Student: What are the target and the starting binder?

Tutor: The target is a DUF1883 domain-containing protein from Myxococcota, possibly just one domain of it: MSDSVFKIECGPLSSVVVEMIGSAANVLVVDWNNLQNYRRGGTVRHLGGFYKQSPAVFRPGAGDWYVIVNSTGRTRASVSVRG

The starting design is a 94-residue minibinder: MEKMTKKERKELKKVFKALEKDYKKLQKLRRKYPKLFEKNGLKTGKLNIQQSGAEFAYKNAKDKDDYEVGIKQFRKVGRHIRKFIRKIERLAKQ

Backbone model:
Amino acid sequence: MSDSVFKIECGPLSSVVVEMIGSAANVLVVDWNNLQNYRRGGTVRHLGGFYKQSPAVFRPGAGDWYVIVNSTGRTRASVSVRG
Amino acid sequence: MEKMTKKERKELKKVFKALEKDYKKLQKLRRKYPKLFEKNGLKTGKLNIQQSGAEFAYKNAKDKDDYEVGIKQFRKVGRHIRKFIRKIERLAKQ
């Protein structure tokens, strides 16, 4: 089981591009409050879901965001912000 | 991509229903031992996300690749849930 968290900063028109190698993974985009909810086992409001293939692409809007990549196997991920 | 056969769809459903049963047991345990789950919050959060992802994968499964990925995913998530259930039950005896 793998679990990675990436902090990113977006402008209003930014795209978040998540590239993955390995097992299929859950890829979620959350704000800080929902990152804390994830860590405490609570309800999480998020973008994203389960992805079999790269890339996963999101446009969350301006602000600080956190990308959670969670896999039952081994998944290596990289996150970039475009625009 | 080839569509899932009727046999494959039945097997996928069977494995997903087994996963749902495991997750329901975990939720009953959480209601019984809320502080123990709070102390293990990150693990709980990881399993909640894995279950949510499995539900999404099941709902959207159409082709043979979805079947192959789904079967493996549901079984792995089920194993993780059962391992965590055993941990909680062990801790609750102490």

Student: Where do they meet?

Tutor: The binder's third and fourth helices face the target's helical Tyr38 and Arg39, strand residues Asp3, Asn26, Leu28 and Asn70, and loop residues including Met1, Gly41, Phe50, Lys52 and Thr72. All structures and effects on binding here are computed, not measured. Each trial edits the best binder so far, the reference.

Student: What do L42V and D66T do?

Tutor: They come out far behind in the prediction. In the binder's third helix, Val42 keeps the backbone hydrogen bond to target Arg39 but loses leucine's packing against Tyr38 and Arg39. In the fourth, Thr66 trades a salt bridge to target Lys52 for a hydrogen bond, and binder Asp65 loses its bridge too. Either edit could be responsible.

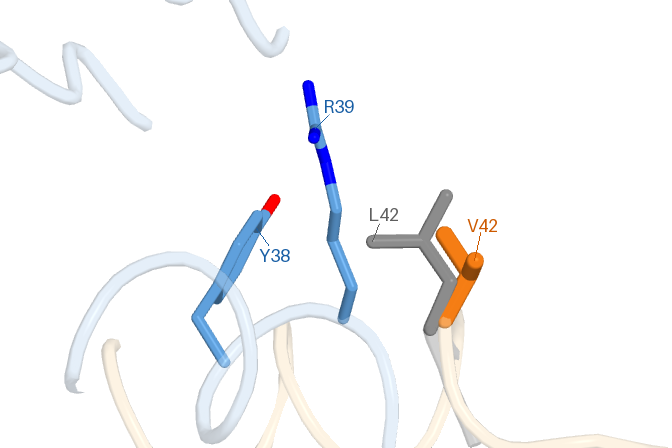
L42V beside target Tyr38 and Arg39, with the old side chain gray, the new one orange and target residues blue. The close-ups each come from a single predicted structure, whose polar contacts are dashed; the discussion ignores those that don't recur across predictions.

Student: And K43I, K46L and K76E?

Tutor: The calculation strongly disfavors them. Binder Lys46 lies against target Met1, Asp3 and Tyr38, whereas leucine keeps only Met1. Ile43 loses a faint touch on that methionine, and Glu76 still rests against target Thr72. Leucine may suit acidic Asp3 poorly, but it isn't tested alone.

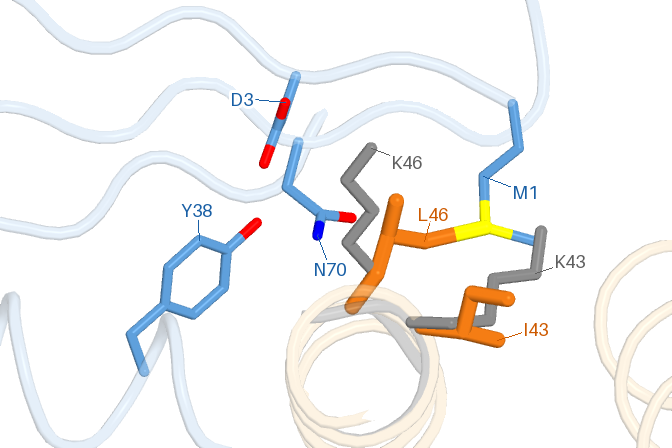
K46L and K43I with target Met1, Asp3 and Tyr38.

Student: What about K46S alone?

Tutor: The modelled interaction gets weaker. Serine gains a hydrogen bond to target Asn70 but gives up Met1, Asp3 and Tyr38, probably for lack of reach. Binder Gln73 also loses its hydrogen bond to target Thr72.

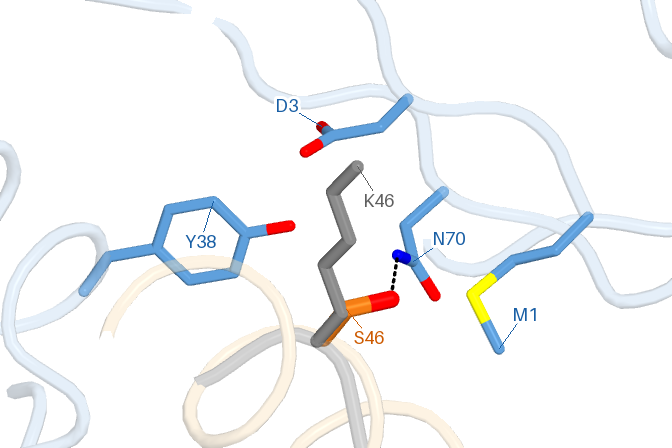
K46S with target Met1, Asp3, Tyr38 and Asn70.

Student: How does Q73L fare?

Tutor: It is predicted to weaken binding greatly. Leucine, in the fourth helix, still meets target Phe50 but cannot replace glutamine's hydrogen bond to Thr72. Farther away, binder Gly41 and Leu42 lose their backbone bonds to the target, suggesting that this amide helps seat the whole binder.

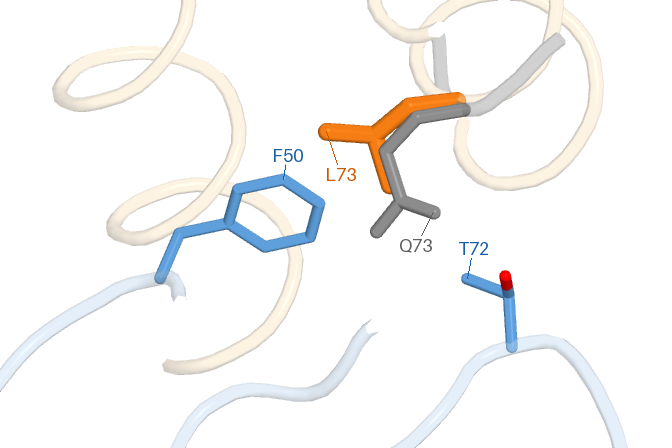
Q73L with target Phe50 and Thr72.

Student: What happens with L26F and Q50M?

Tutor: The predicted effect is strongly negative. Binder position 26, in the first helix, has no lasting target contact either way. Met50 keeps glutamine's contacts with target Met1 and Thr72 but merely leans against Asn70, where glutamine hydrogen-bonds. That lost bond is a plausible cause, though Phe26 could disturb the binder itself.

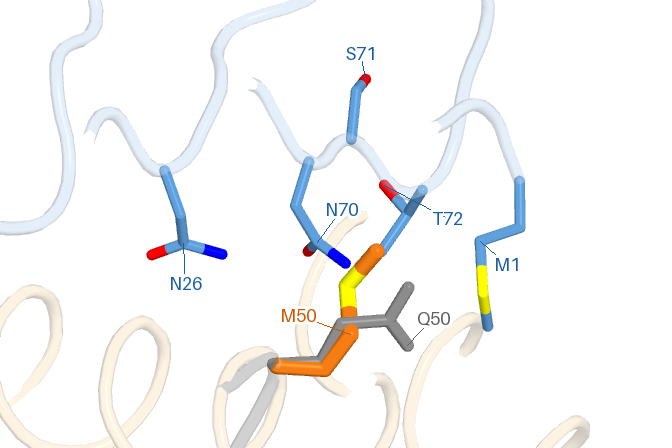
Q50M with target Met1, Asn70 and Thr72.

Student: And Q50N with F56Q?

Tutor: This pair comes out ahead in the prediction and becomes the reference. Binder Asn50 keeps the hydrogen bond to target Asn70 while giving up the packing against Met1 and Thr72. Farther along the third helix, Phe56 only grazes target Phe50, whereas Gln56 nestles against Gly49 and Phe50 and bonds to the latter's backbone. An amide can use loop backbone that a phenyl ring cannot, though the credit belongs to the pair.

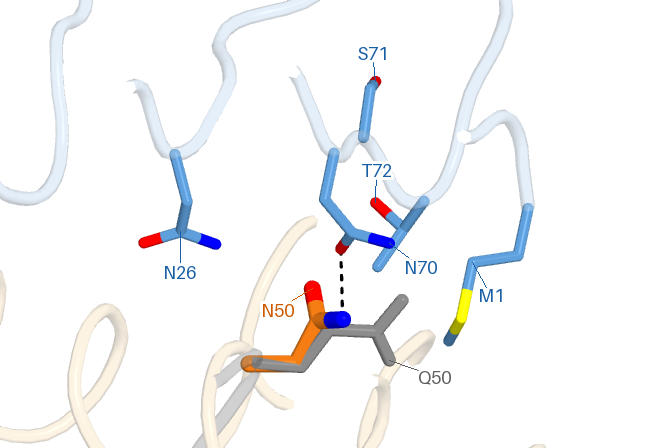
Q50N with target Met1, Asn70 and Thr72.

Student: What does R30Q do?

Tutor: It is heavily disfavored by the calculation, which can no longer place the binder reliably. Arg30, in the binder's first helix, hydrogen-bonds to the backbone of target Gly41. Shorter, uncharged glutamine presumably cannot stand in for it.

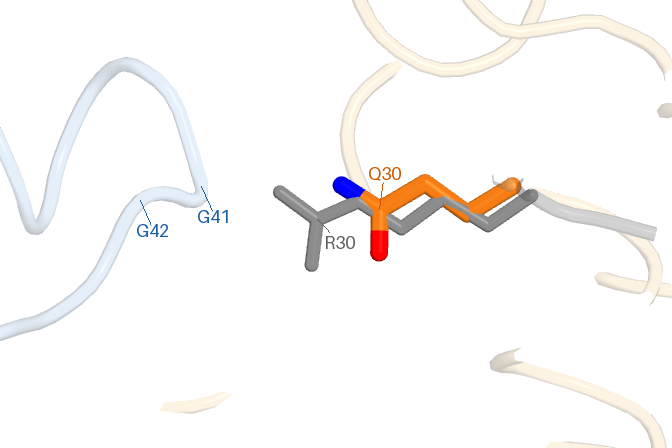
R30Q, overlaid on the reference pose, with target Gly41 and Gly42.

Student: How about T44P, K46T and I49K?

Tutor: They fall far behind in the prediction, leaving the binding position uncertain. In the reference, binder Thr44 touches target Gly41, Lys46 forms a salt bridge with Asp3, and Ile49 sits against Asn26, Leu28 and Tyr38. Proline may disrupt the helix, threonine cannot make that bridge, and lysine brings charge to a largely hydrophobic patch. Any could matter.

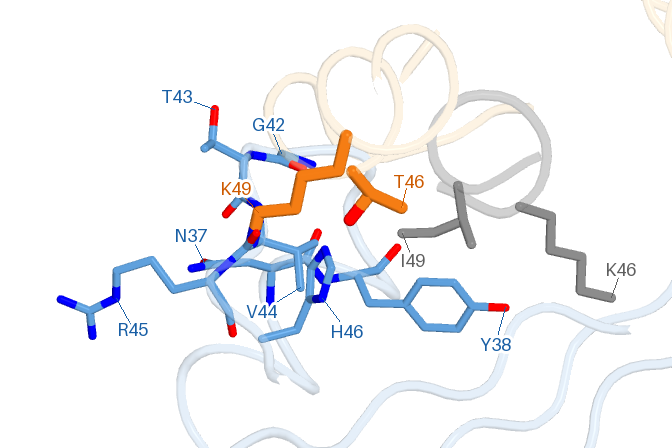
I49K and K46T, overlaid on the reference pose, with target Tyr38, Val44 and His46.

Student: And N48H, I49V and G53V?

Tutor: The modelled interaction gets much weaker, with no dependable arrangement to inspect. Binder Asn48 brushes target Gly41 and Gly42, and binder Gly53 brushes Asn26 and Phe50. Larger residues might crowd those spots, while Val49 offers target Leu28 and Tyr38 less surface than isoleucine.

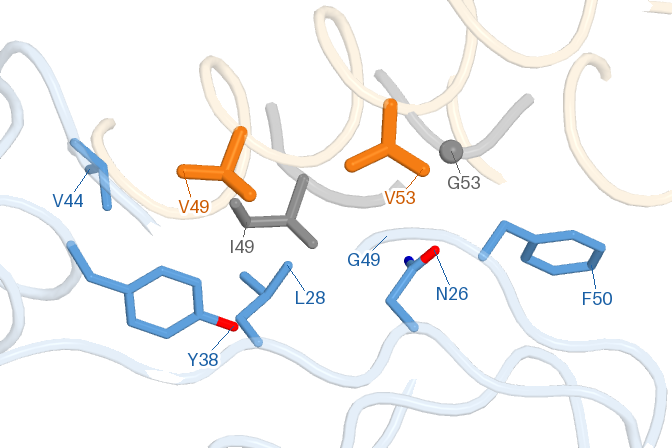
I49V and G53V with target Asn26, Leu28, Tyr38 and Phe50.

Student: What comes of I49F, D66E and V77L?

Tutor: A large negative predicted effect, and again no trustworthy placement. Phenylalanine may be too bulky for isoleucine's patch at target Leu28 and Tyr38. Glu66 lengthens the acid that pairs with target Lys52, and Leu77 enlarges a residue that only skims Thr72. Their effects can't be separated.

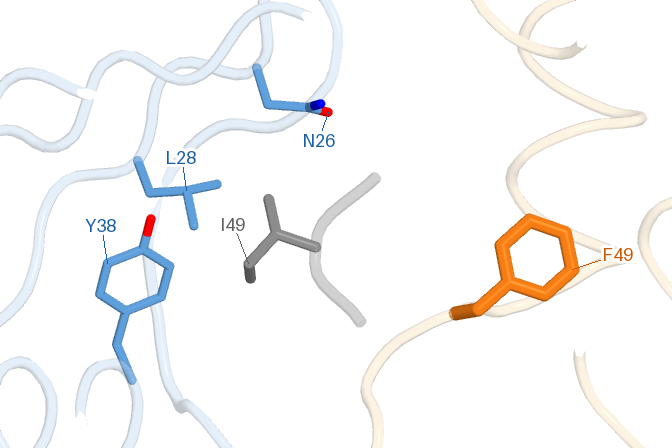
I49F, overlaid on the reference pose, with target Asn26, Leu28 and Tyr38.

Student: What about G45Y and H80V?

Tutor: The calculation disfavors them by a wide margin and leaves the docking unresolved. Binder Gly45 lies near target Tyr38 and Gly41, where a ring may not fit. Valine also replaces the fourth-helix histidine that rests against target Met1.

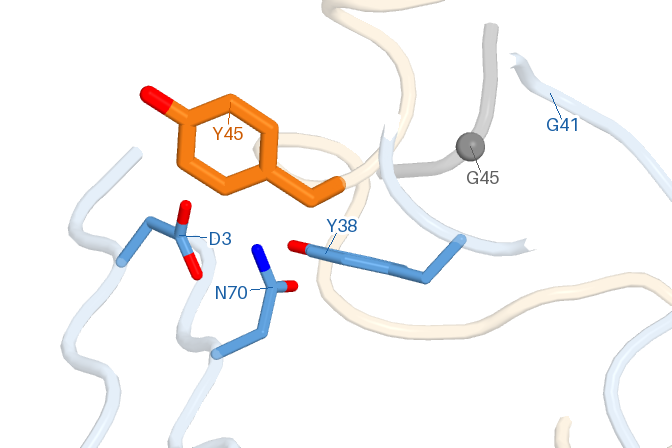
G45Y, overlaid on the reference pose, with target Tyr38 and Gly41.

Student: And K76D?

Tutor: It is predicted to strengthen binding and is carried forward. Binder Lys76 simply lies against target Thr72; aspartate keeps that contact and adds a hydrogen bond, while binder His80 regains contact with the same threonine. A short acceptor seems to suit this spot. Glutamate made no such bond earlier, albeit alongside other edits.

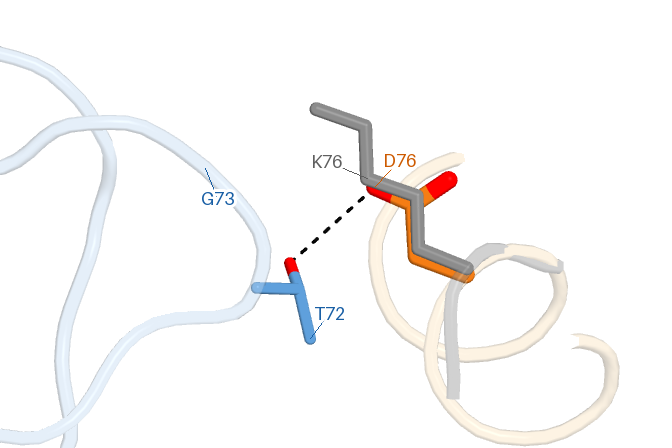
K76D with target Thr72 and Gly73.

Student: How do G45Y, Q56S and H80L fare?

Tutor: They come out far behind in the prediction, without a settled binding mode. Tyr45 may again crowd target Tyr38, Ser56 may be too short for glutamine's bond to the target Phe50 backbone, and Leu80 replaces the ring against Met1 and Thr72. Tyr45 recurs in disfavored designs, but never alone.

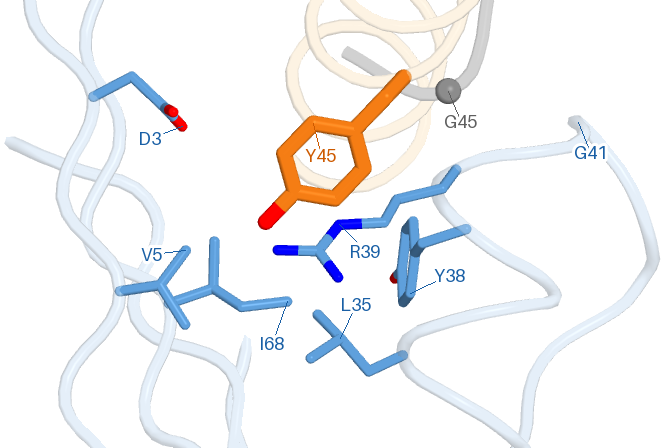
G45Y with target Tyr38, Arg39 and Gly41.

Student: What do A57Y and D65K do?

Tutor: They are predicted to weaken binding sharply, and the binder's placement becomes doubtful. Binder Ala57 sits against target Phe50, perhaps leaving no room for tyrosine. Lys65 puts a positive charge where aspartate pairs with target Lys52, so repulsion may contribute.

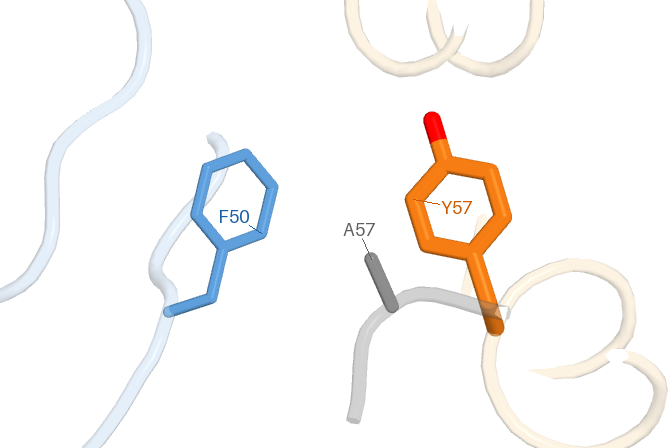
A57Y, overlaid on the reference pose, with target Phe50.

Student: And K46Q, S52E and H80Y?

Tutor: The calculation favors them, making this the new reference. Binder Gln46 keeps target Met1 and Tyr38 and exchanges the Asp3 salt bridge for a hydrogen bond, so positive charge looks dispensable there. Binder Glu52 hydrogen-bonds to target His46, where serine had no lasting contact. Tyr80 keeps histidine's packing and adds bonds to the backbone of target Met1 and Thr72. Any of these could drive the gain.

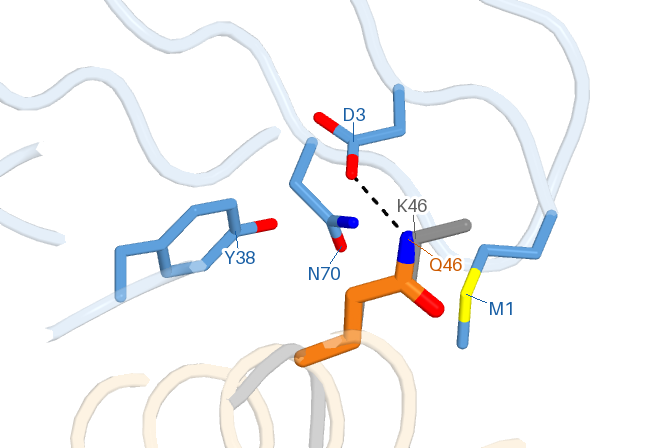
K46Q with target Met1, Asp3 and Tyr38.

Student: What about G53K and Y80F?

Tutor: The modelled interaction gets far weaker, and no reliable complex emerges. Lysine puts a long, charged chain where binder Gly53 skirts target Asn26 and Phe50. Phe80 lacks the hydroxyl that presumably bonds to the backbone of target Met1 and Thr72. Crowding, lost bonds or both could explain it.

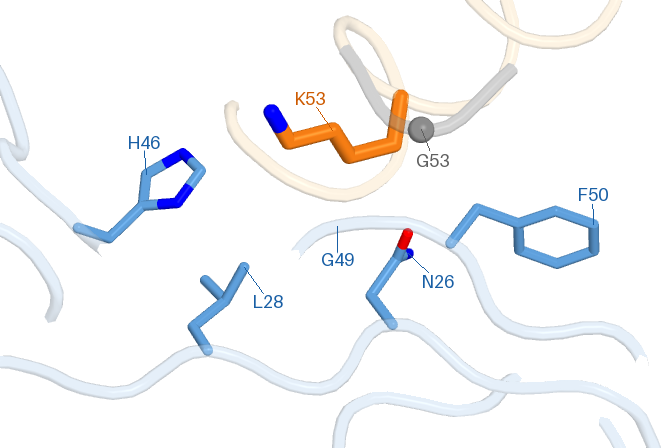
G53K with target Asn26, Leu28 and Phe50.

Student: And Q46H, E52T and Q73N?

Tutor: The predicted effect is large and negative. Binder His46 touches target Asp3 but loses the hydrogen bond, along with Met1 and Tyr38. Binder Thr52 drops the bond to target His46, and Asn73 only grazes target Phe50 and Thr72. As with Q73L, binder Gly41 and Leu42 lose their backbone bonds, hinting that glutamine's length matters as well as its amide.

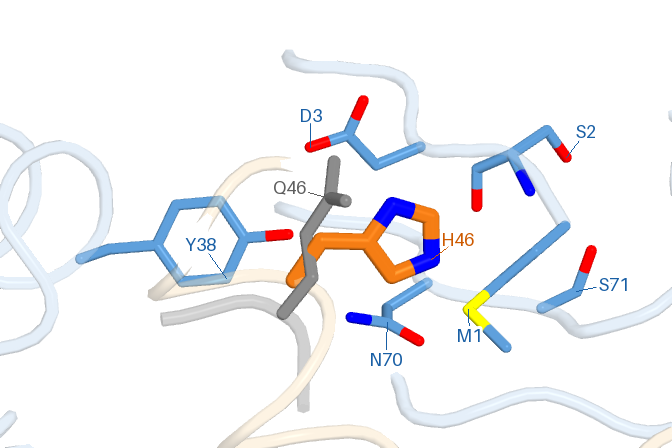
Q46H with target Met1, Asp3 and Tyr38.

Student: Which design is best overall?

Tutor: The one carrying K46Q, Q50N, S52E, F56Q, K76D and H80Y. It comes out far ahead of the start in the prediction, with a confidently modelled interface: MEKMTKKERKELKKVFKALEKDYKKLQKLRRKYPKLFEKNGLKTGQLNINQEGAEQAYKNAKDKDDYEVGIKQFRDVGRYIRKFIRKIERLAKQ

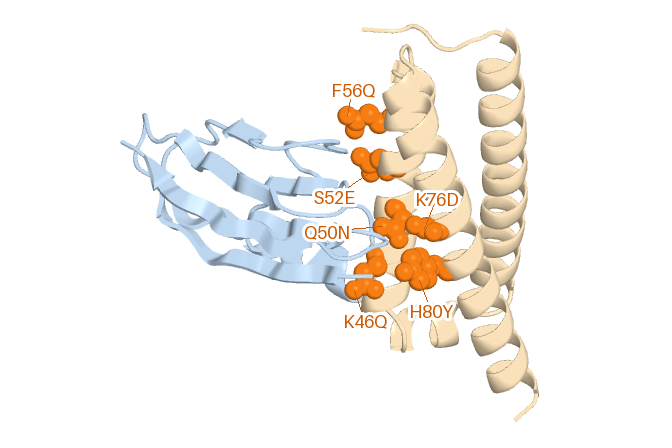
The final complex, with the target pale blue, the binder pale orange and side chains that differ from the start as orange spheres.

Student: So what does this target want from a binder?

Tutor: The predictions favor hydrophobic contacts surrounded by polar side chains of suitable length. Binder Leu42 and Ile49 cover target Tyr38 and its neighbors, and Ala57 and Val69 meet target Phe50. Single edits support binder Arg30 for the target Gly41 backbone, Gln73 and Asp76 for target Thr72, and a long polar residue at 46 spanning target Met1, Asp3 and Tyr38.

Grouped edits suggest, less firmly, an amide at binder 50 for target Asn70, Glu52 for target His46, Gln56 and Tyr80 for loop backbone, and acids at 65 and 66 for target Lys52. The calculations lean against adding bulk at binder 45, 53 or 57, resizing or charging Ile49, and replacing hydrogen-bonding side chains with purely hydrophobic ones.